# Shaping a minibinder for a Gemmatimonadota ATPase

The site on this ATPase from a Gemmatimonadota bacterium mixes aromatic side chains with acidic loops and scattered positive charges. The chemical problem for a three-helix, 67-residue minibinder is to cover the nonpolar surface while giving the neighboring polar groups acceptable partners. Nothing here has been made or assayed: all structures and binding outcomes are computed.

Target sequence: MDSTLRDDGARYTLTVERRLSYPPAKVWRVLTQRDLLVQWFPCDIEGDWIARAPLRFHFFHGEDEDMPEEEQRGEVLTVDEGRLLEFRWGTHVLRYELEPDGDGCLLRLYETFDDPTWGARNAAGWEMCLDNLGLVLDGAAALKFVASVWRAKFERYRDEFEPEFGPQDDPTGKHPLLKDEAVAGDA

Starting binder: MEDFIDEFEKIADEAFENGKISEEEYDRIMKFFFVYDMFGESFGDKEKREEFEEKMEKIFEKLKKLL

Predicted structure:
Amino acid sequence: MDSTLRDDGARYTLTVERRLSYPPAKVWRVLTQRDLLVQWFPCDIEGDWIARAPLRFHFFHGEDEDMPEEEQRGEVLTVDEGRLLEFRWGTHVLRYELEPDGDGCLLRLYETFDDPTWGARNAAGWEMCLDNLGLVLDGAAALKFVASVWRAKFERYRDEFEPEFGPQDDPTGKHPLLKDEAVAGDA
Amino acid sequence: MEDFIDEFEKIADEAFENGKISEEEYDRIMKFFFVYDMFGESFGDKEKREEFEEKMEKIFEKLKKLL
Repeated sequence: MDSTLRDDGARYTLTVERRLSYPPAKVWRVLTQRDLLVQWFPCDIEGDWIARAPLRFHFFHGEDEDMPEEEQRGEVLTVDEGRLLEFRWGTHVLRYELEPDGDGCLLRLYETFDDPTWGARNAAGWEMCLDNLGLVLDGAAALKFVASVWRAKFERYRDEFEPEFGPQDDPTGKHPLLKDEAVAGDA
Repeated sequence: MEDFIDEFEKIADEAFENGKISEEEYDRIMKFFFVYDMFGESFGDKEKREEFEEKMEKIFEKLKKLL
């Protein structure tokens, strides 16, 4: 378990750490080059990594989709090449810090947000993403996102965070979206 | 007990394993699903959350029709 949650006074910050066998410059490329980043980050980020530049977060691409293209907005906050990348994703702030670690790198991901009941959901999610970042660095295929793997991680973080931060929001219950429900139940 | 997350994953997996969608399309669908339902449903913007829900609904119906 590499993840911790803390109260920063105004907001809450989740920290996830990884010790990587690659130098900061190589890790930086996987954090910033779009064709590498899309292999591990939850969506496809479009934009220039320049302070104050706008970012777009794409979940679907393609002209032939039956559905409209979906995107979120963000903004680059701080860029110090090979060391520090910070940006806004919606209302969340994401920050990566890279520190040399012998021939490798210590990566710290920080996610700052308003509602601590999201801590366990996000901790489990970022662990899966950062496992894939490691695979991309190895030149290996990223693992597909699997609900049961995420749920196992979520439950462990939920139990860890609840004493201090309260009940964690659990998205594994019935979804509010359309389901084929038995409306009448006669049978 | 029905669980939409389990049902969505099952249908997406089946569509991919049966060759109904490409690996690229499967990866995009699962990333969308992961971000919205597994990773975190709130990025602050209510309007964007509603747009994601509409897109997920369309994806779910499309996948069901392929099977």

Substitutions always refer to the binder. Each mutant is built on, and compared with, the current lead, which is initially the starting binder.

## M30→A + E57→D

M30 in helix 2 only grazes target F145, and E57 in helix 3 has no stable partner. Predicted binding goes down sharply with this pair, so the lead stays. The mutant cannot be placed reliably on the target. Alanine may remove packing, or aspartate may weaken its helix, but the two effects cannot be separated.

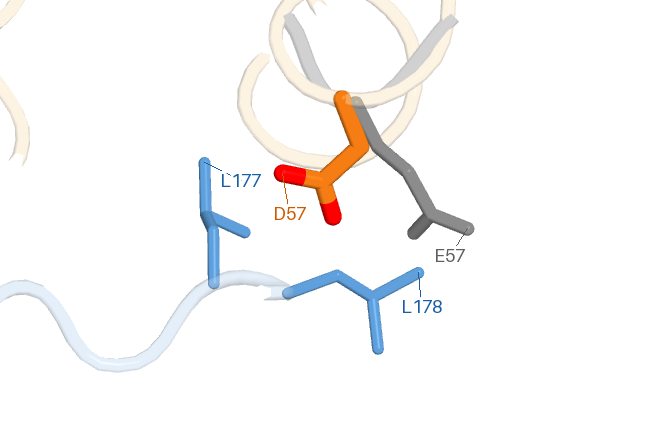
E57→D overlaid on the earlier design's pose near target L177 and L178, with the old side chain gray, the new one orange and target residues blue. In every panel, a dashed line is a polar contact in that particular model; the text goes by what most predictions agree on, which may be fewer bonds.

## F60→L

The binder's F60, in helix 3, makes no consistent target contact. After F60→L, the model shows a loss in affinity, and the substitution is dropped. Leucine finds no partner either, although binder K62 gains a salt bridge to target D64. The contacts do not explain the loss; perhaps the ring supports the binder's own fold.

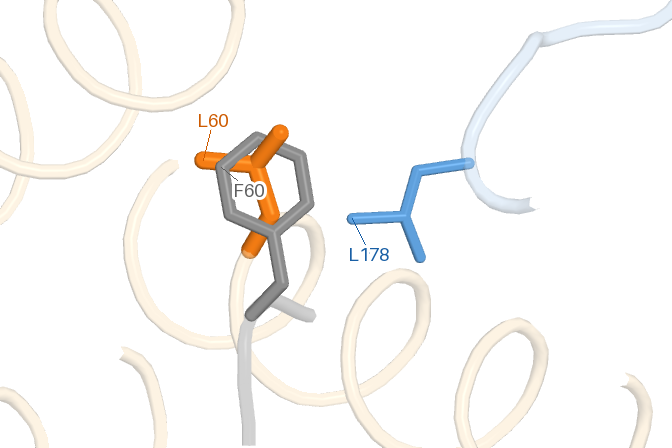
F60→L beside target L178.

## Y26→F + I59→L

Y26 in helix 2 brushes target K144, while I59 in helix 3 rests against target F60 and M67. With both substitutions, predicted binding is much poorer, and neither is kept. No dependable pose emerges. Both changes look conservative, removing a hydroxyl and moving a branch point, and this mutant alone cannot say which matters.

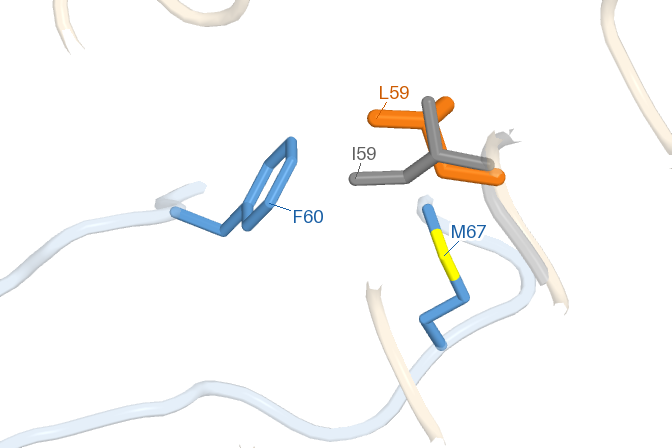
I59→L overlaid on the earlier design's pose, with target F60 and M67.

## R28→N

R28 in helix 2 forms a salt bridge with target E65. The R28→N change seems to help predicted binding, and this mutant becomes the current lead.

Asparagine lies against target F60 and H61 and hydrogen-bonds to the H61 backbone. Binder F4 and I5 also pick up target L178 and A147, respectively, while binder E23 loses its salt bridge to target K144. A short amide fitted closely to the loop may be worth more than a flexible, solvent-exposed ion pair.

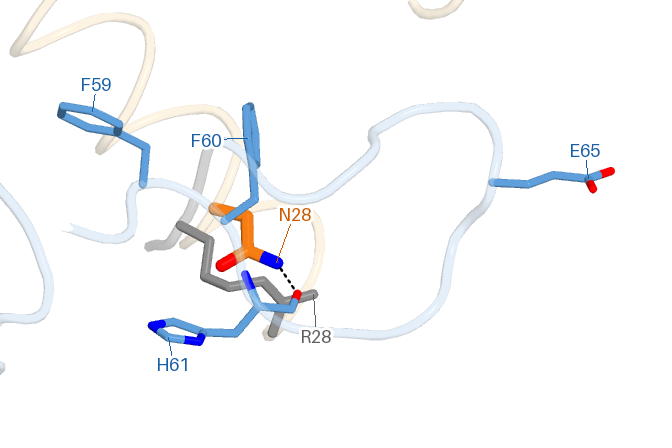
R28→N with target F59, F60, H61 and E65.

## D37→A + M38→S

In the current lead, both of these helix 2 residues hydrogen-bond to target R121 through their backbones. What happens to predicted binding is that it goes up substantially, and both substitutions are carried forward.

A37 keeps its bond and now touches target W150. S38 hydrogen-bonds to W150 and makes a backbone-to-backbone bond with target N122, while binder I29 reaches target G62. Smaller side chains plausibly let the helix settle closer, and alanine avoids the cost of burying a carboxylate. The credit belongs to the pair, since neither is tried alone.

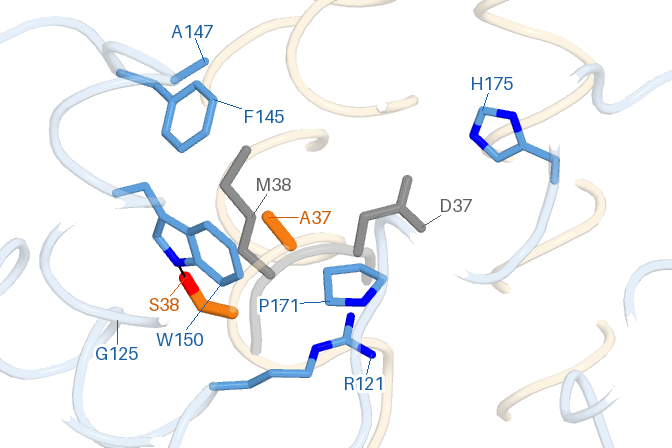
D37→A + M38→S among target R121, G125, F145, A147, W150, P171 and H175.

## K31→R

K31 in helix 2 leans on target F60. After K31→R, computed affinity is about level with the current lead, which stays. Arginine keeps that contact and adds hydrogen bonds to the backbone of target V38 and F41. Those bonds may only repay the cost of stripping water from the groups involved.

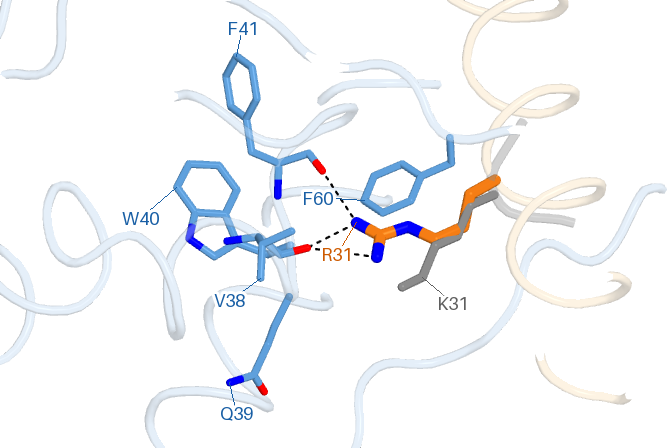
K31→R with target V38, Q39, W40, F41 and F60.

## Y36→K

Y36 in helix 2 uses its backbone to hydrogen-bond to target R121. If it becomes lysine, binding is predicted to be poorer, so tyrosine stays. The bond survives, but the pose shifts. Despite some new contacts, binder I5, E25 and I29 lose touch with target P171, E63 and G62, respectively. The ring may help hold the binder in its orientation.

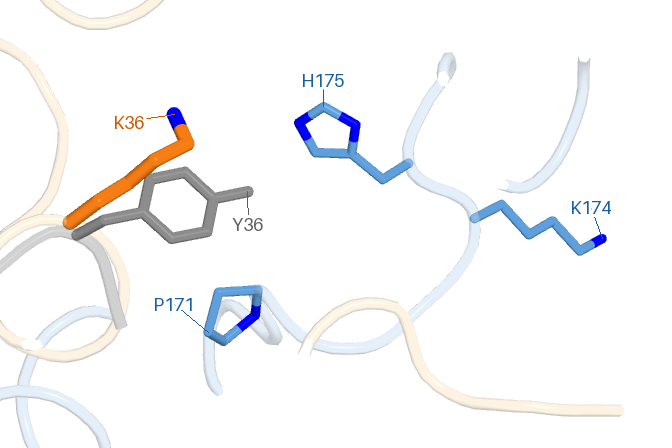
Y36→K near target P171, K174 and H175.

## K48→Y

K48 in helix 3 makes only glancing contact with target E71. The K48→Y change seems to do little for predicted binding and is not adopted. Tyrosine lies against target F59, E70 and Q72, and binder K55 bonds to the backbone of target P68. However, binder E41 ends up near the like-charged target D169, which could offset those gains.

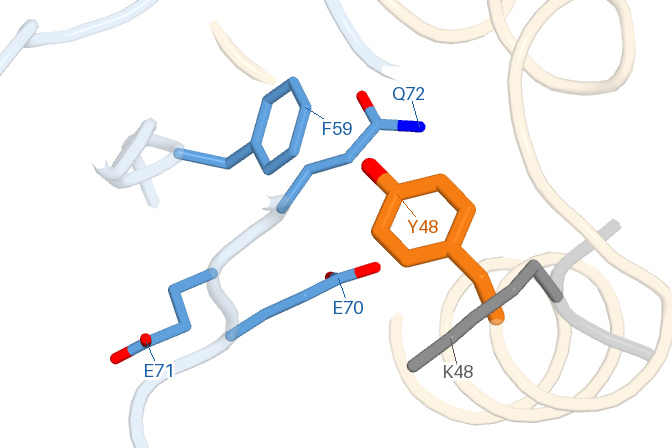
K48→Y with target F59, E70, E71 and Q72.

## E9→D

E9 in helix 1 sits against target A147 and hydrogen-bonds to its backbone. With E9→D, predicted binding goes down, and glutamate stays. Aspartate still touches A147 but loses the hydrogen bond, and binder I29 leaves target G62. The charge is unchanged, so the likely problem is reach: the side chain is a methylene shorter.

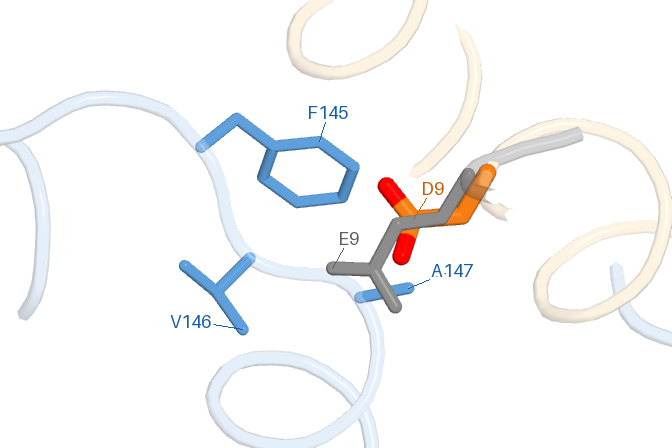
E9→D beside target F145, V146 and A147.

## E9→R

The same glutamate, with its backbone bond to target A147, now becomes arginine. The modelled binder shows a large loss in affinity and is set aside. Arginine hardly meets A147, and binder I5, E25 and I29 lose their contacts, although K31 gains target P42. Together, the mutants at this position suggest a need for a hydrogen-bond acceptor at the right distance. Aspartate falls short, and arginine is a donor.

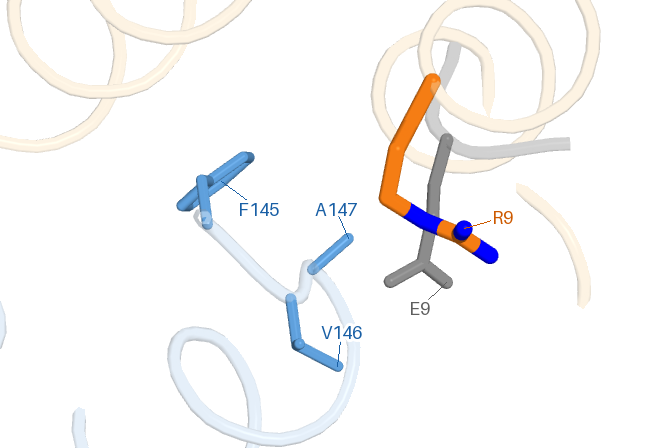
E9→R beside target F145, V146 and A147.

## Y26→F

Y26, which skims target K144, is now changed alone. With this substitution, predicted binding is comparable, and the lead is unchanged. Phenylalanine has no lasting target contact, so the hydroxyl appears dispensable. That casts suspicion on I59→L in the earlier pair, although the lead has changed since then.

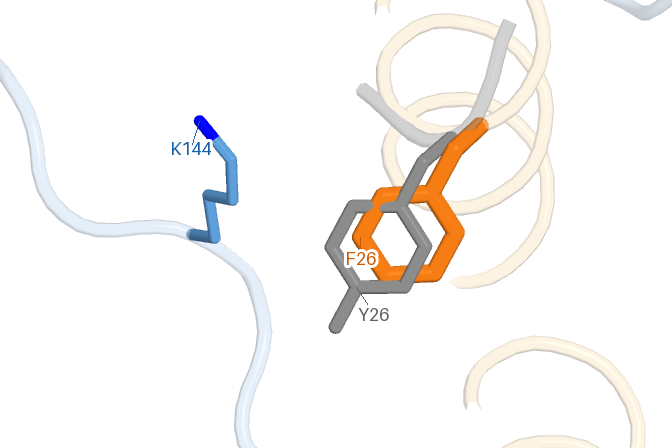
Y26→F near target K144.

## S42→V

S42, in the loop after helix 2, touches target W118 and hydrogen-bonds through its backbone to target H92. The S42→V change seems to help in the prediction, giving a new current lead.

Valine contacts target F59, and its backbone bonds to target Q72 instead. Binder S38 gains a further backbone bond to target N122, while binder E25 loses its packing against target E63. A small, branched nonpolar group probably suits this aromatic neighborhood better than a hydroxyl does.

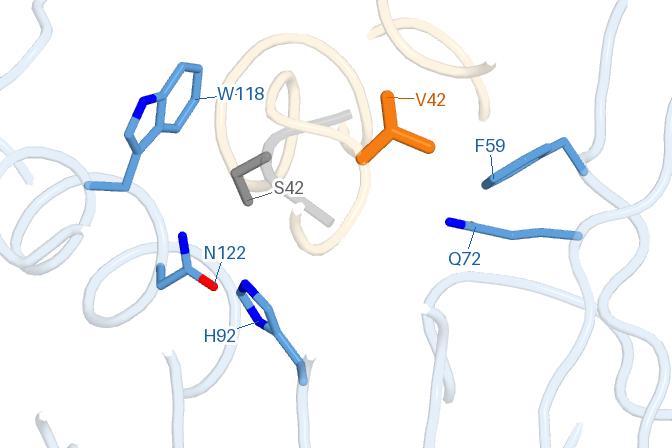
S42→V among target F59, Q72, H92, W118 and N122.

## D3→G

D3, just before helix 1, forms a salt bridge with target R151 and touches target T172. What happens with glycine is that predicted binding goes down, so aspartate is retained. Only faint contact with target T172 and G173 remains. Losing the ion pair is the simplest explanation, and a floppier N-terminus may contribute.

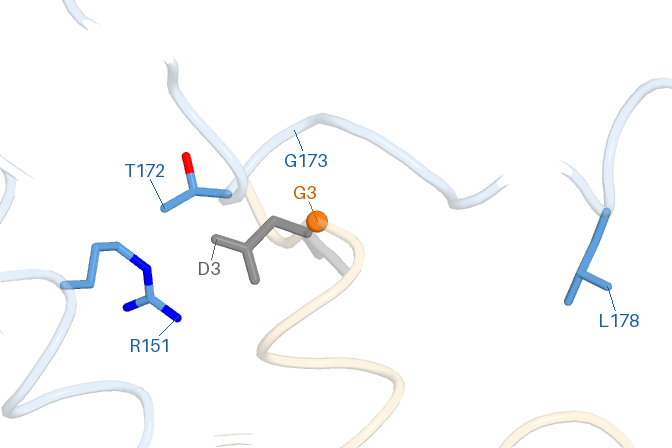
D3→G with target R151, T172, G173 and L178.

## D6→E + E41→N

D6 in helix 1 also pairs with target R151. E41, at the end of helix 2, contacts target H92 and W118 and hydrogen-bonds to target N122, but sits near the negative target E111. After both substitutions, predicted affinity is on a par with the current lead, and neither is kept.

E6 preserves the salt bridge. N41 keeps the W118 and N122 interactions, bonds to H92 and removes the like-charge pairing. Both may be tolerated, or their effects may cancel.

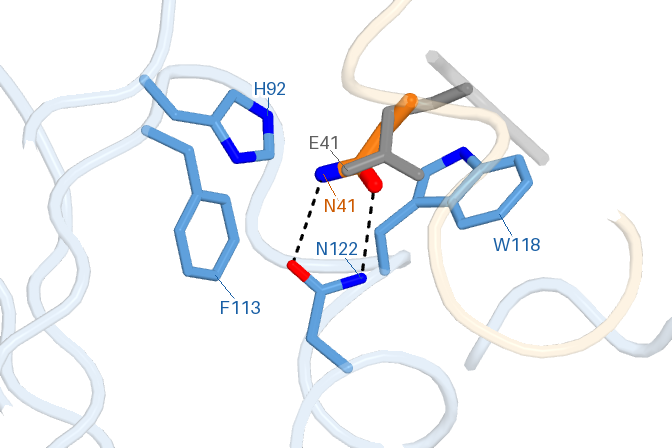
E41→N with target H92, F113, W118 and N122.

## E25→N

E25 in helix 2 lies close to target E63, another carboxylate. If E25→N is made, binding is expected to be poorer, and the lead stands. Asparagine touches target G62 and bonds to the E63 backbone, and binder K62 gains a salt bridge to target E65. But binder I5 leaves target P171, and binder S38 loses its backbone-to-backbone bond with target N122. The local improvement may come at the expense of the fit elsewhere.

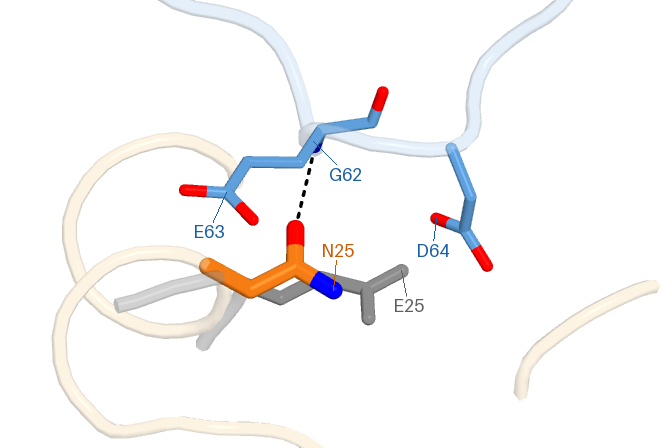
E25→N beside target G62, E63 and D64.

## F43→T

F43, in the loop after helix 2, rests on target W89 and H92 while its backbone bonds to target T91. The F43→T change seems to hurt predicted binding and is discarded. Threonine loses all of these, making only a backbone bond to target Q72. The ring probably both covers the aromatic surface and holds the loop in register.

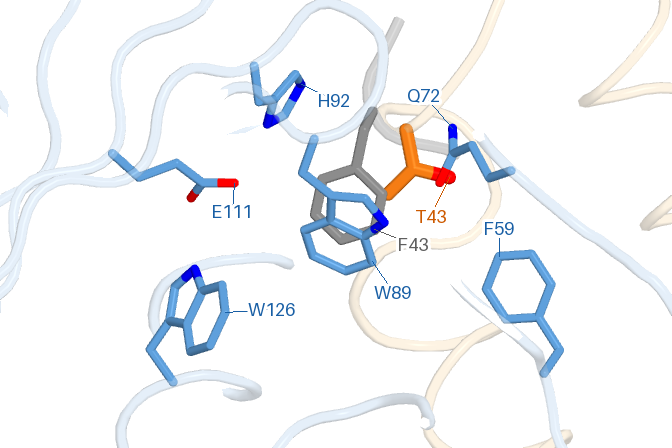
F43→T among target F59, Q72, W89, H92, E111 and W126.

## I59→N

In the current lead, I59 in helix 3 only lightly touches target H61. With asparagine, predicted binding goes down steeply, so isoleucine stays. N59 just grazes target M67, and binder I5, F32 and S38 lose interactions with target P171, F59 and N122, respectively. Such scattered losses suggest that I59 supports the helical bundle. If leucine caused the earlier drop, shape matters here as well as hydrophobicity.

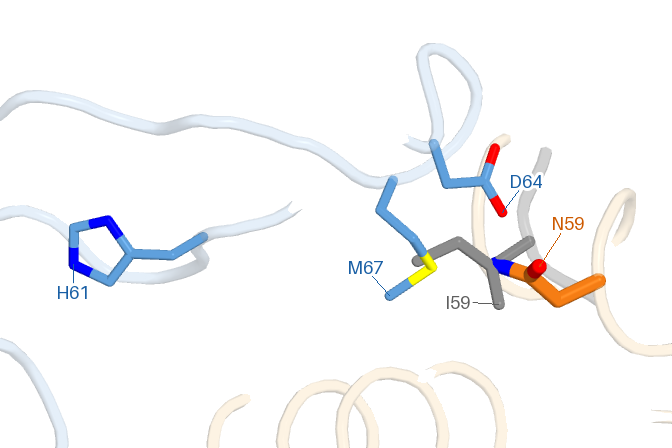
I59→N near target H61, D64 and M67.

## What this target wants from a binder

The best design carries R28→N + D37→A + M38→S + S42→V. It is predicted to bind far better than the starting binder, with a confidently modelled interface.

Final binder: MEDFIDEFEKIADEAFENGKISEEEYDNIMKFFFVYASFGEVFGDKEKREEFEEKMEKIFEKLKKLL

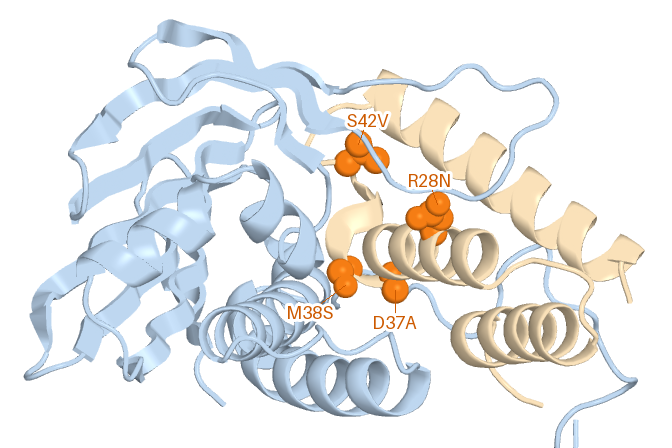
The final complex, with the target pale blue, the binder pale orange and side chains that differ from the start as orange spheres.

The predictions favor a nonpolar face on helix 2. Binder F32 and V35 meet target F59, F34 covers target M128, C129, F145 and W150, and F39 meets target P42 and W126. These residues are never varied, so their importance is inferred from contacts alone.

Around that face, the models prefer a short amide at binder position 28 against target H61, and the small alanine and serine pair at 37 and 38 beside target W150. The following loop does best with valine at 42 against target F59 and an aromatic ring at 43 against target W89 and H92. At the N-terminal end, they favor acids at 3 and 6 facing target R151, and a full-length glutamate at 9 to reach the backbone of target A147.

The predictions argue against removing the acid at 3, shortening or reversing the one at 9, and replacing binder Y36, I59 or F60 just because their side chains make little target contact. They also give no automatic reward for extra contacts or for relieving like charges, as binder positions 25, 31 and 48 show. What they favor is a local fit that leaves the rest of the interface seated.